# Changing a nanobody against cobalt-precorrin 5A hydrolase

How can a binder cover a surface that mixes opposite charges with greasy side chains? This site on cobalt-precorrin 5A hydrolase from Phyllobacteriaceae places arginines and acidic residues around a phenylalanine and an isoleucine-rich strand. Burying the nonpolar parts generally helps binding, but any charge stripped of water needs a partner. Every structure and outcome here comes from computation, not measurement.

Target sequence: MIVAGIGSRKGVSREQVLGAINTALGVHDLDIARLDALATGKLKQHEDAIFQAGRQLRRAIIIVGDAELAEAGKRARTHSELSLEATGAPSLSEAAALAAAGPGSRLLGPRIVREAVTCAIAISGDKA

Starting nanobody: QVQLVESGGGLAKPGGSLRLSCVATGTIFSIYDVGWYRQAPGKDRELVAEITRDGKINYADSVKGRFTISRDDAKNAVYLQMSDLKSEDTAVYYCNIMPRPESGGRGVYKPYWGQGTRVTVSS

Folding the sequences together gives this model.
Amino acid sequence: MIVAGIGSRKGVSREQVLGAINTALGVHDLDIARLDALATGKLKQHEDAIFQAGRQLRRAIIIVGDAELAEAGKRARTHSELSLEATGAPSLSEAAALAAAGPGSRLLGPRIVREAVTCAIAISGDKA
Amino acid sequence: QVQLVESGGGLAKPGGSLRLSCVATGTIFSIYDVGWYRQAPGKDRELVAEITRDGKINYADSVKGRFTISRDDAKNAVYLQMSDLKSEDTAVYYCNIMPRPESGGRGVYKPYWGQGTRVTVSS
Repeated sequence: MIVAGIGSRKGVSREQVLGAINTALGVHDLDIARLDALATGKLKQHEDAIFQAGRQLRRAIIIVGDAELAEAGKRARTHSELSLEATGAPSLSEAAALAAAGPGSRLLGPRIVREAVTCAIAISGDKA
Repeated sequence: QVQLVESGGGLAKPGGSLRLSCVATGTIFSIYDVGWYRQAPGKDRELVAEITRDGKINYADSVKGRFTISRDDAKNAVYLQMSDLKSEDTAVYYCNIMPRPESGGRGVYKPYWGQGTRVTVSS
């Protein structure tokens, strides 16, 4: 299972979210066909652009609970004071990707940042 | 099991009109964002029009002023009235619904797609 974790400022556009996802996939030489789902935390459950991106990509949106986010955040590579204050995790995108990909998941790299959107890619242990 | 069935596609001349319909079974339509996407040969799917669960409407710039989306939650249906059709509107048109969190938020929210209805606009 390959998951793109999404973090963003409030009010980003669908194009901004899609751009960040494509950039993150490109960094890791992944085709969009390899992507199984998008993920984010409850703080972003009302961010329309994330759901609009999932619709356009034909991918599910996984909303990760706060406890799962905080636990997965211990494995994040990026530490953002803003993210830590808002979500309890040092990187929302990295933590959401790891949590949604399940126990034993790993990041393919640190989050990328593009136009107020962050994206990190995680892979489940089952697919290793 | 959620199913979406599109209808109303066909052949039209430039400047003509078509009305697409989509009916959902196996779910309650009112809990979803609903919309229409299209896919031309060799291209990716693109948004045409959408209505959020709370009634906000968005159109692609290419169809604004020519197409009108509406929904009837009592009938589990969404419609696309297409007017002033152009050759670039030729595509397979797909109905889509997307669940949104209400409270709690935690979960898996996947879009559902219809099989598509073909629209051909040719002189």

Numbering is sequential along each chain, not by an antibody scheme. The binder's CDR3 loop runs along target Ile61 to Ile63, while its framework and CDR2 meet the helix bearing target Arg55. Each mutant changes the binder and is compared with the best design so far.

## Gly107 to Ser

Changing Gly107 to Ser sends computed binding far down. This CDR3 glycine makes a backbone hydrogen bond with the backbone of target Ile63. Serine could make it too, but the mutant cannot be placed reliably, so the cause is unclear.

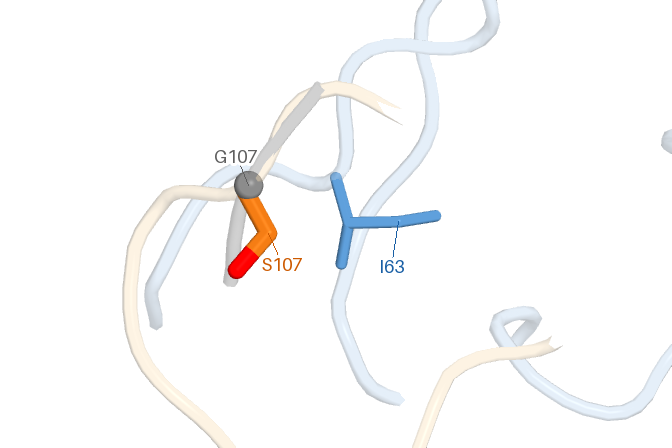
Gly107 to Ser beside target Ile63, with the old side chain gray, the new one orange and target residues blue. Dashes in these pictures mark polar contacts in a single prediction; only those that persist from model to model count as bonds in the text.

## Arg100 to Tyr, Gly105 to Tyr, Gly107 to Leu

With tyrosines at 100 and 105 and leucine at 107, the mutant comes out far behind in the prediction. Arg100 had formed a salt bridge with target Asp48 and leaned on target Phe51. Losing its charge or crowding the glycine positions could explain why no dependable binding mode emerges.

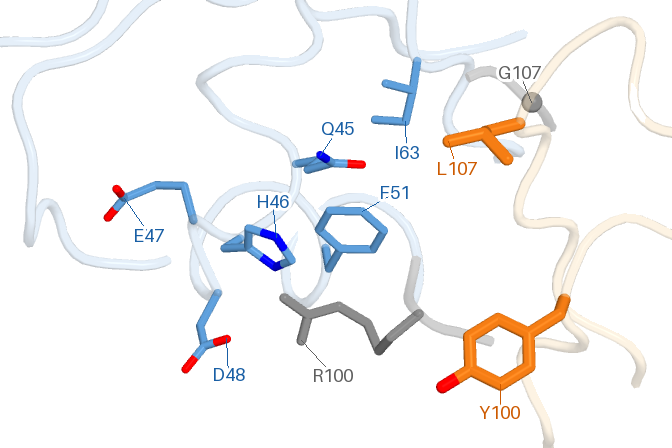
Gly107 to Leu and Arg100 to Tyr near target Asp48, Phe51 and Ile63.

## Met98 to Ala, Arg100 to Pro, Tyr109 to Phe

Ala98, Pro100 and Phe109 together lower computed binding sharply. All three original CDR3 side chains touched target Phe51, and Met98 also reached target Arg55 and Ile61. Shortening Met98 and Arg100 plausibly uncovers this patch, though the mutant's placement is too uncertain to tell.

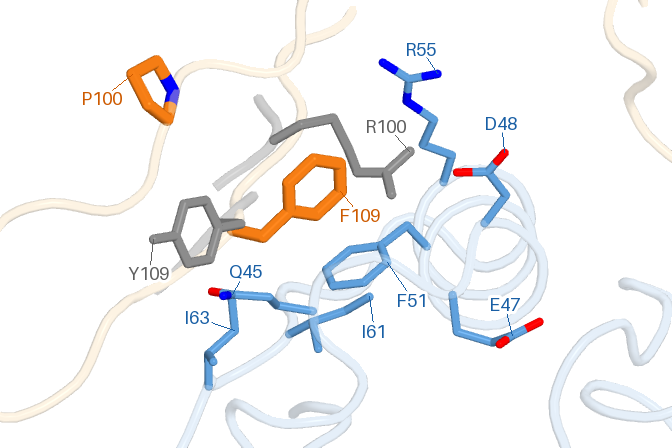
Tyr109 to Phe and Arg100 to Pro near target Asp48, Phe51 and Ile61.

## Asn96 to Asp, Val108 to Phe, Pro111 to Phe

Aspartate at 96 with phenylalanines at 108 and 111 falls far behind in the prediction. Asn96 had hydrogen-bonded to target Arg55, Val108 touched target Ile62, and Pro111 rested against target Arg55, Arg58 and Arg59. The rings may be too bulky, but without a reliable model no single change can be blamed.

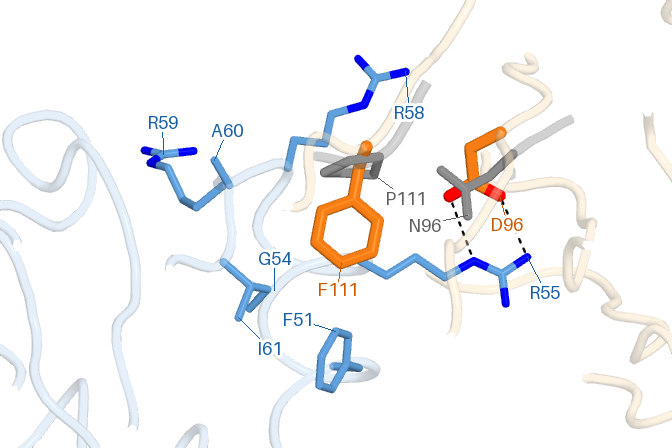
Pro111 to Phe and Asn96 to Asp near target Arg55, Arg58 and Arg59.

## Glu50 to Lys

Computed binding drops steeply when Glu50 becomes Lys. This CDR2 glutamate had a salt bridge with target Arg55 and a hydrogen bond to target Gln52. The mutant finds no convincing position, probably because attraction to the arginine turns into repulsion.

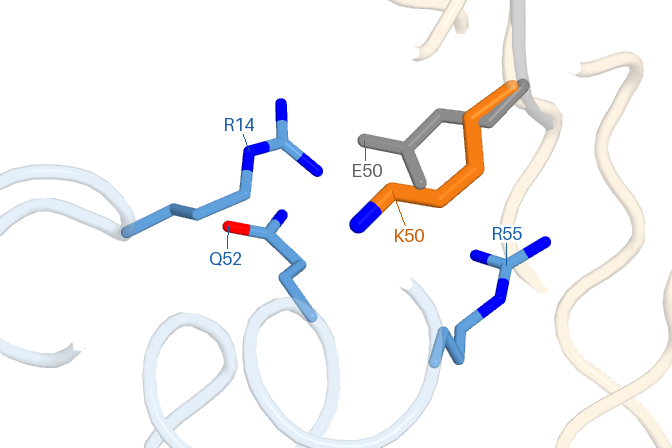
Glu50 to Lys, laid onto the earlier design's pose, with target Arg14, Gln52 and Arg55.

## Pro99 to Ala, Gly104 to Asn, Gly107 to Ser

The mutant with Ala99, Asn104 and Ser107 comes out behind in the prediction. Position 104 loses its backbone hydrogen bond to target Lys42, Ala99 makes no lasting contact, and Arg100 loses its salt bridge to target Asp48. Ser107 keeps the backbone bond to target Ile63, so a side chain can fit here in some loop contexts.

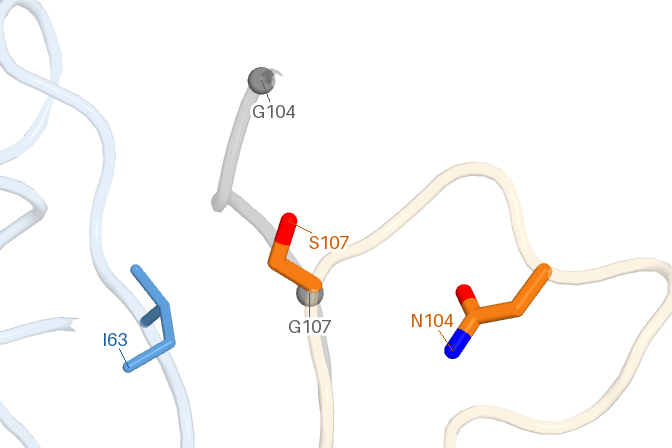
Gly107 to Ser and Gly104 to Asn, with target Ile63.

## Gly35 to Val, Arg100 to Ser, Tyr109 to Asn

Introducing Val35, Ser100 and Asn109 takes computed binding far down. Gly35, in CDR1, had only grazed target Arg55, whereas Arg100 and Tyr109 both lay against target Phe51. Short polar replacements would probably cover that ring poorly, but the modelled arrangement is unreliable.

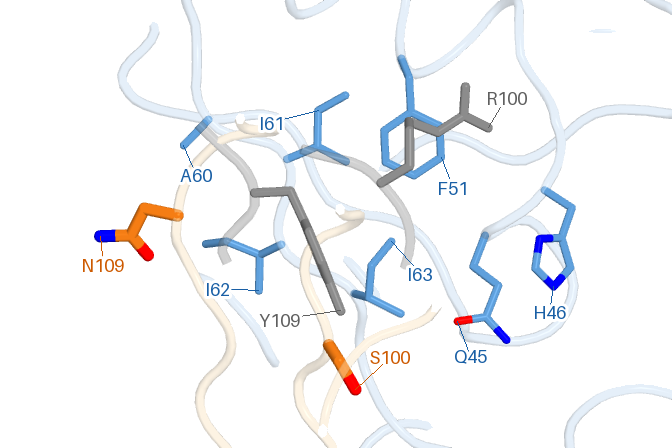
Tyr109 to Asn and Arg100 to Ser near target Phe51, Ile61 and Ile63.

## Asn96 to Asp, Pro101 to Val, Gly104 to Asp

With Asp96, Val101 and Asp104, the mutant comes out ahead in the prediction. Position 96 trades its hydrogen bond to target Arg55 for a salt bridge with target Arg58. Val101 keeps proline's contacts with target Gln45 and Phe51, while Asp104 gives up the backbone bond to target Lys42. The binder's framework Tyr37 gains a hydrogen bond to target Arg55.

An acid suits this arginine cluster, especially as the binder's own Arg45 sits near target Arg58. Still, Asp96 is never tested alone, so credit belongs to the set. All three changes carry forward into the best design so far.

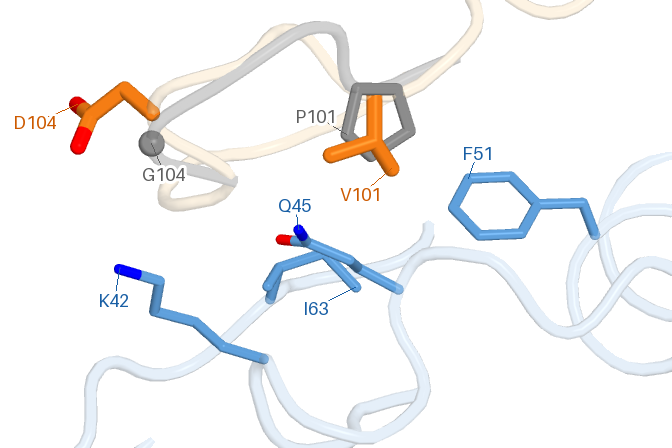
Pro101 to Val and Gly104 to Asp near target Lys42, Gln45 and Phe51.

## Tyr109 to Arg

Computed binding goes up when Tyr109 becomes Arg. Like tyrosine, arginine lies against target Phe51 and Ile63 and keeps the backbone hydrogen bond with target Ile61. Its long carbon stem can apparently stand in for the ring. Nearby, binder Arg100 settles against target Asp48 and Phe51 as Val101 lets go, a rearrangement that may explain the gain. Arg109 joins the best design so far.

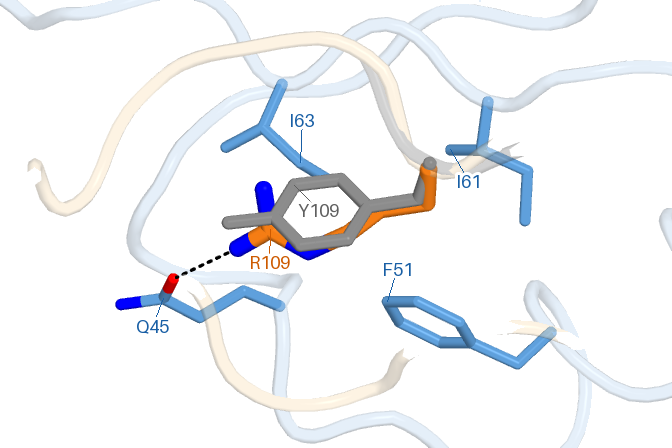
Tyr109 to Arg near target Gln45, Phe51, Ile61 and Ile63.

## Asp33 to Tyr, Arg100 to Phe, Gly107 to Asp

Combining Tyr33, Phe100 and Asp107 puts the mutant far behind in the prediction. In CDR1, Tyr33 hydrogen-bonds to target Asp48 but sacrifices the salt bridge with target Arg55. Phe100 makes no stable contact, and both it and binder Lys56 are left without salt bridges to target Asp48. Asp107 keeps the backbone bond to target Ile63, so the lost charge pairs seem the likelier cause.

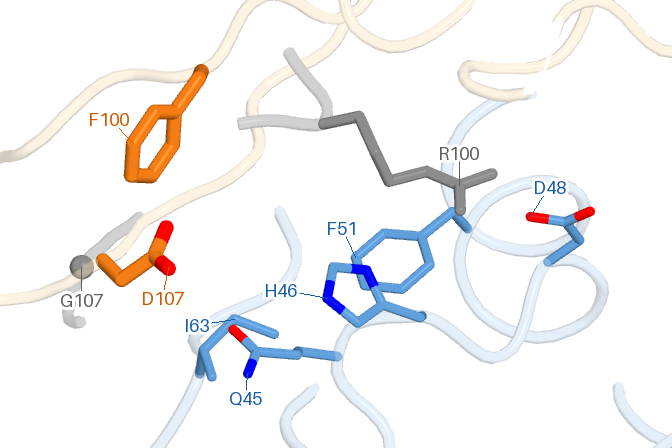
Gly107 to Asp and Arg100 to Phe near target Asp48, Phe51 and Ile63.

## Pro111 to Thr

Replacing Pro111 with Thr brings a large fall in computed binding. The proline had nestled against target Arg58, Arg59 and Ala60, while threonine only brushes target Arg58. Proline's ring probably supplies both a snug surface and a stiff backbone at this end of CDR3.

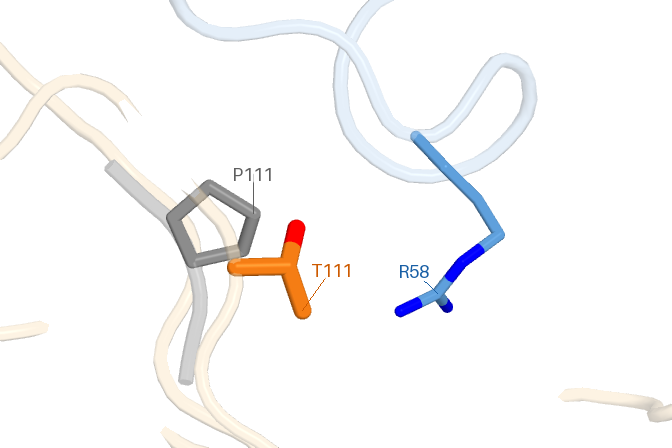
Pro111 to Thr beside target Arg58, with the old binder laid onto the new pose.

## Asp33 to Phe

Phenylalanine in place of Asp33 comes out far behind in the prediction. The ring touches target Asp48, Phe51, Gln52 and Arg55, but cannot form aspartate's salt bridge. Binder Tyr37 also loses its hold on target Arg55. Broader contact apparently does not repay the lost polar bonds.

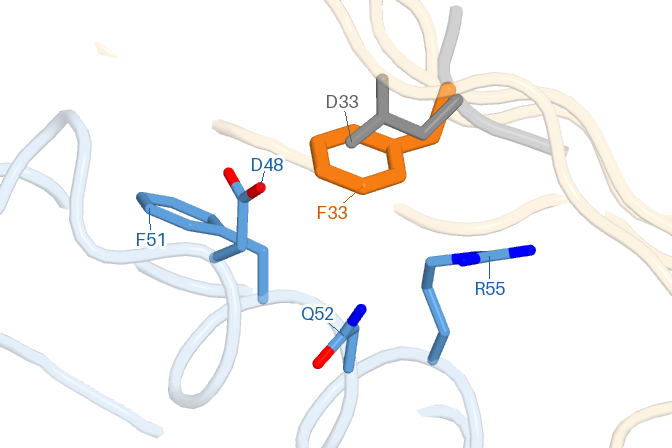
Asp33 to Phe among target Asp48, Phe51, Gln52 and Arg55.

## Lys56 to Tyr, Gly107 to Ile, Arg109 to Asn

Computed binding goes far down with Tyr56, Ile107 and Asn109. Lys56, in CDR2, had paired with target Asp48, and positions 107 and 109 had bonded to the target strand. No trustworthy complex emerges. The missing charge, the branched residue at 107 and the shorter one at 109 could each contribute.

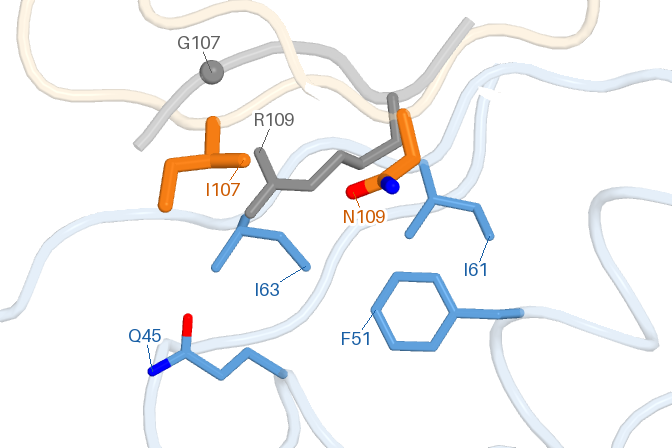
Arg109 to Asn and Gly107 to Ile near target Phe51, Ile61 and Ile63.

## Asn58 to His, Arg100 to Phe, Gly107 to Ala

The mutant carrying His58, Phe100 and Ala107 lands far behind in the prediction. Binder Asn58 had only skimmed target Arg14 and Gln52. Losing Arg100's salt bridge to target Asp48 is a stronger suspect, although the uncertain model cannot separate the changes.

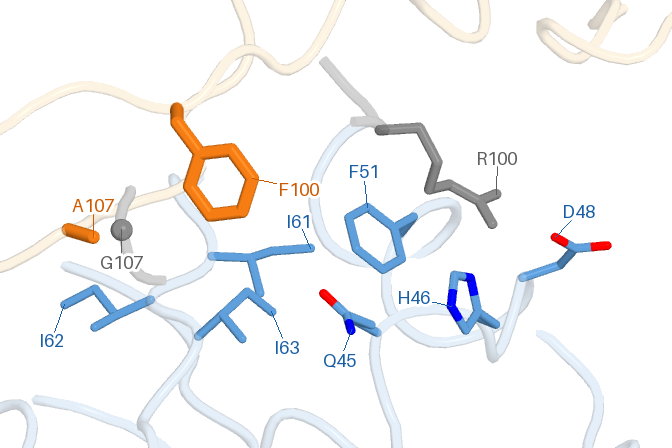
Arg100 to Phe and Gly107 to Ala, laid onto the earlier design's pose, near target Asp48, Phe51 and Ile63.

## Asp33 to Leu

Changing Asp33 to Leu cuts computed binding heavily. Leucine contacts target Phe51, Gln52 and Arg55, and binder Asp96 picks up a salt bridge to that arginine. However, Asp33's own bridge is gone, as is the one from binder Lys56 to target Asp48. Since leucine fares poorly like the aromatics, the missing charge probably matters more than ring shape.

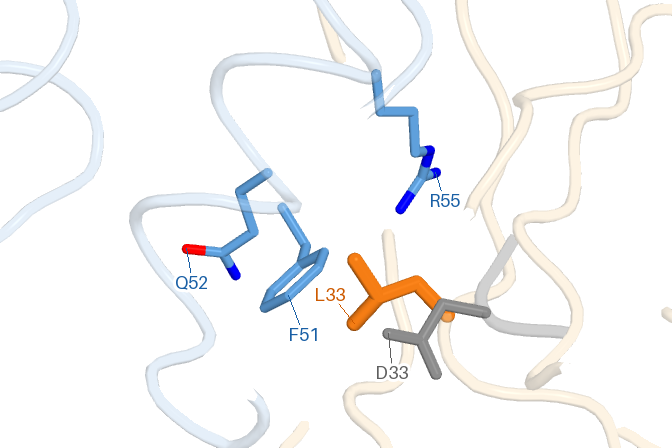
Asp33 to Leu beside target Phe51, Gln52 and Arg55.

## Glu50 to Gly, Asp96 to Glu, Arg100 to Thr

Gly50, Glu96 and Thr100 leave the mutant far behind in the prediction. Glu50 had bridged target Arg14 and Arg55, Asp96 had paired with target Arg58, and Arg100 with target Asp48. Removing two charges and extending the third plausibly disrupts this network, though the mutant's position remains unresolved.

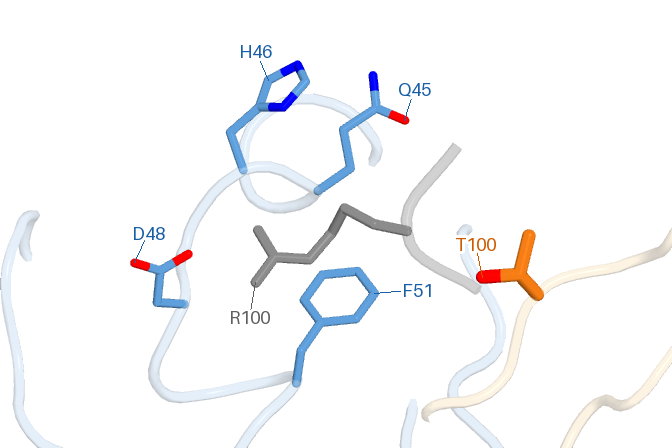
Arg100 to Thr, laid onto the earlier design's pose, near target Asp48 and Phe51.

## Arg100 to Asn

With Arg100 alone changed to Asn, computed binding goes down steeply. The short, neutral side chain keeps no consistent contact where arginine had reached target Asp48 and Phe51. Binder Asp33 also loses target Arg55, and binder Glu50 loses target Gln52, suggesting that Arg100 helps seat the wider interface.

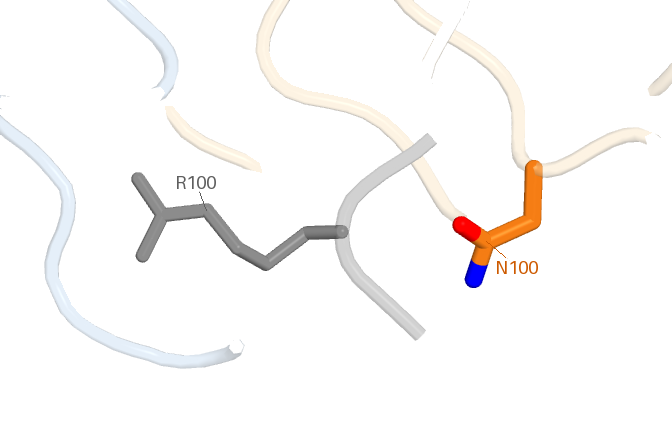
Arg100 to Asn, with the old binder laid onto the new pose and no target residue close enough to draw.

## The best design and what this target favors

The best design overall carries Asn96 to Asp, Pro101 to Val, Gly104 to Asp and Tyr109 to Arg. It comes out far ahead of the start in the prediction, with a confidently modelled interface.

Final nanobody: QVQLVESGGGLAKPGGSLRLSCVATGTIFSIYDVGWYRQAPGKDRELVAEITRDGKINYADSVKGRFTISRDDAKNAVYLQMSDLKSEDTAVYYCDIMPRVESDGRGVRKPYWGQGTRVTVSS

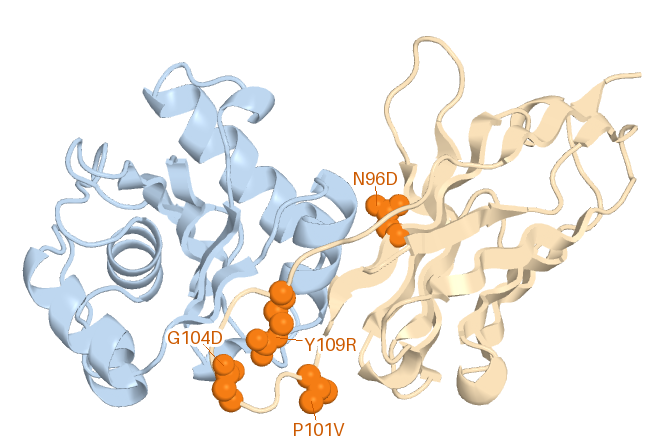
The final complex, with the target pale blue, the binder pale orange and side chains that differ from the start as orange spheres.

The predictions favor acids facing the target's arginines. Binder Asp33 and Glu50 pair with target Arg55 and have the support of single changes. Binder Asp96 pairs with target Arg58, though its benefit is seen only in combination. Positive side chains answer the target's acids: binder Arg100 and Lys56 meet target Asp48, and binder Arg106 meets target Glu68.

Around target Phe51, the predictions favor long side chains, namely binder Met98, Arg100 and Arg109. Binder positions 107 and 109 make backbone bonds to the target strand, with glycine the safest choice at 107. Binder Pro111 and the framework's Tyr37 and Trp113 complete the contact with the target's arginine cluster.

The changes to avoid, by these predictions, are reversing the charge at 50, replacing Arg100 or Pro111, and trading Asp33's salt bridge for hydrophobic bulk.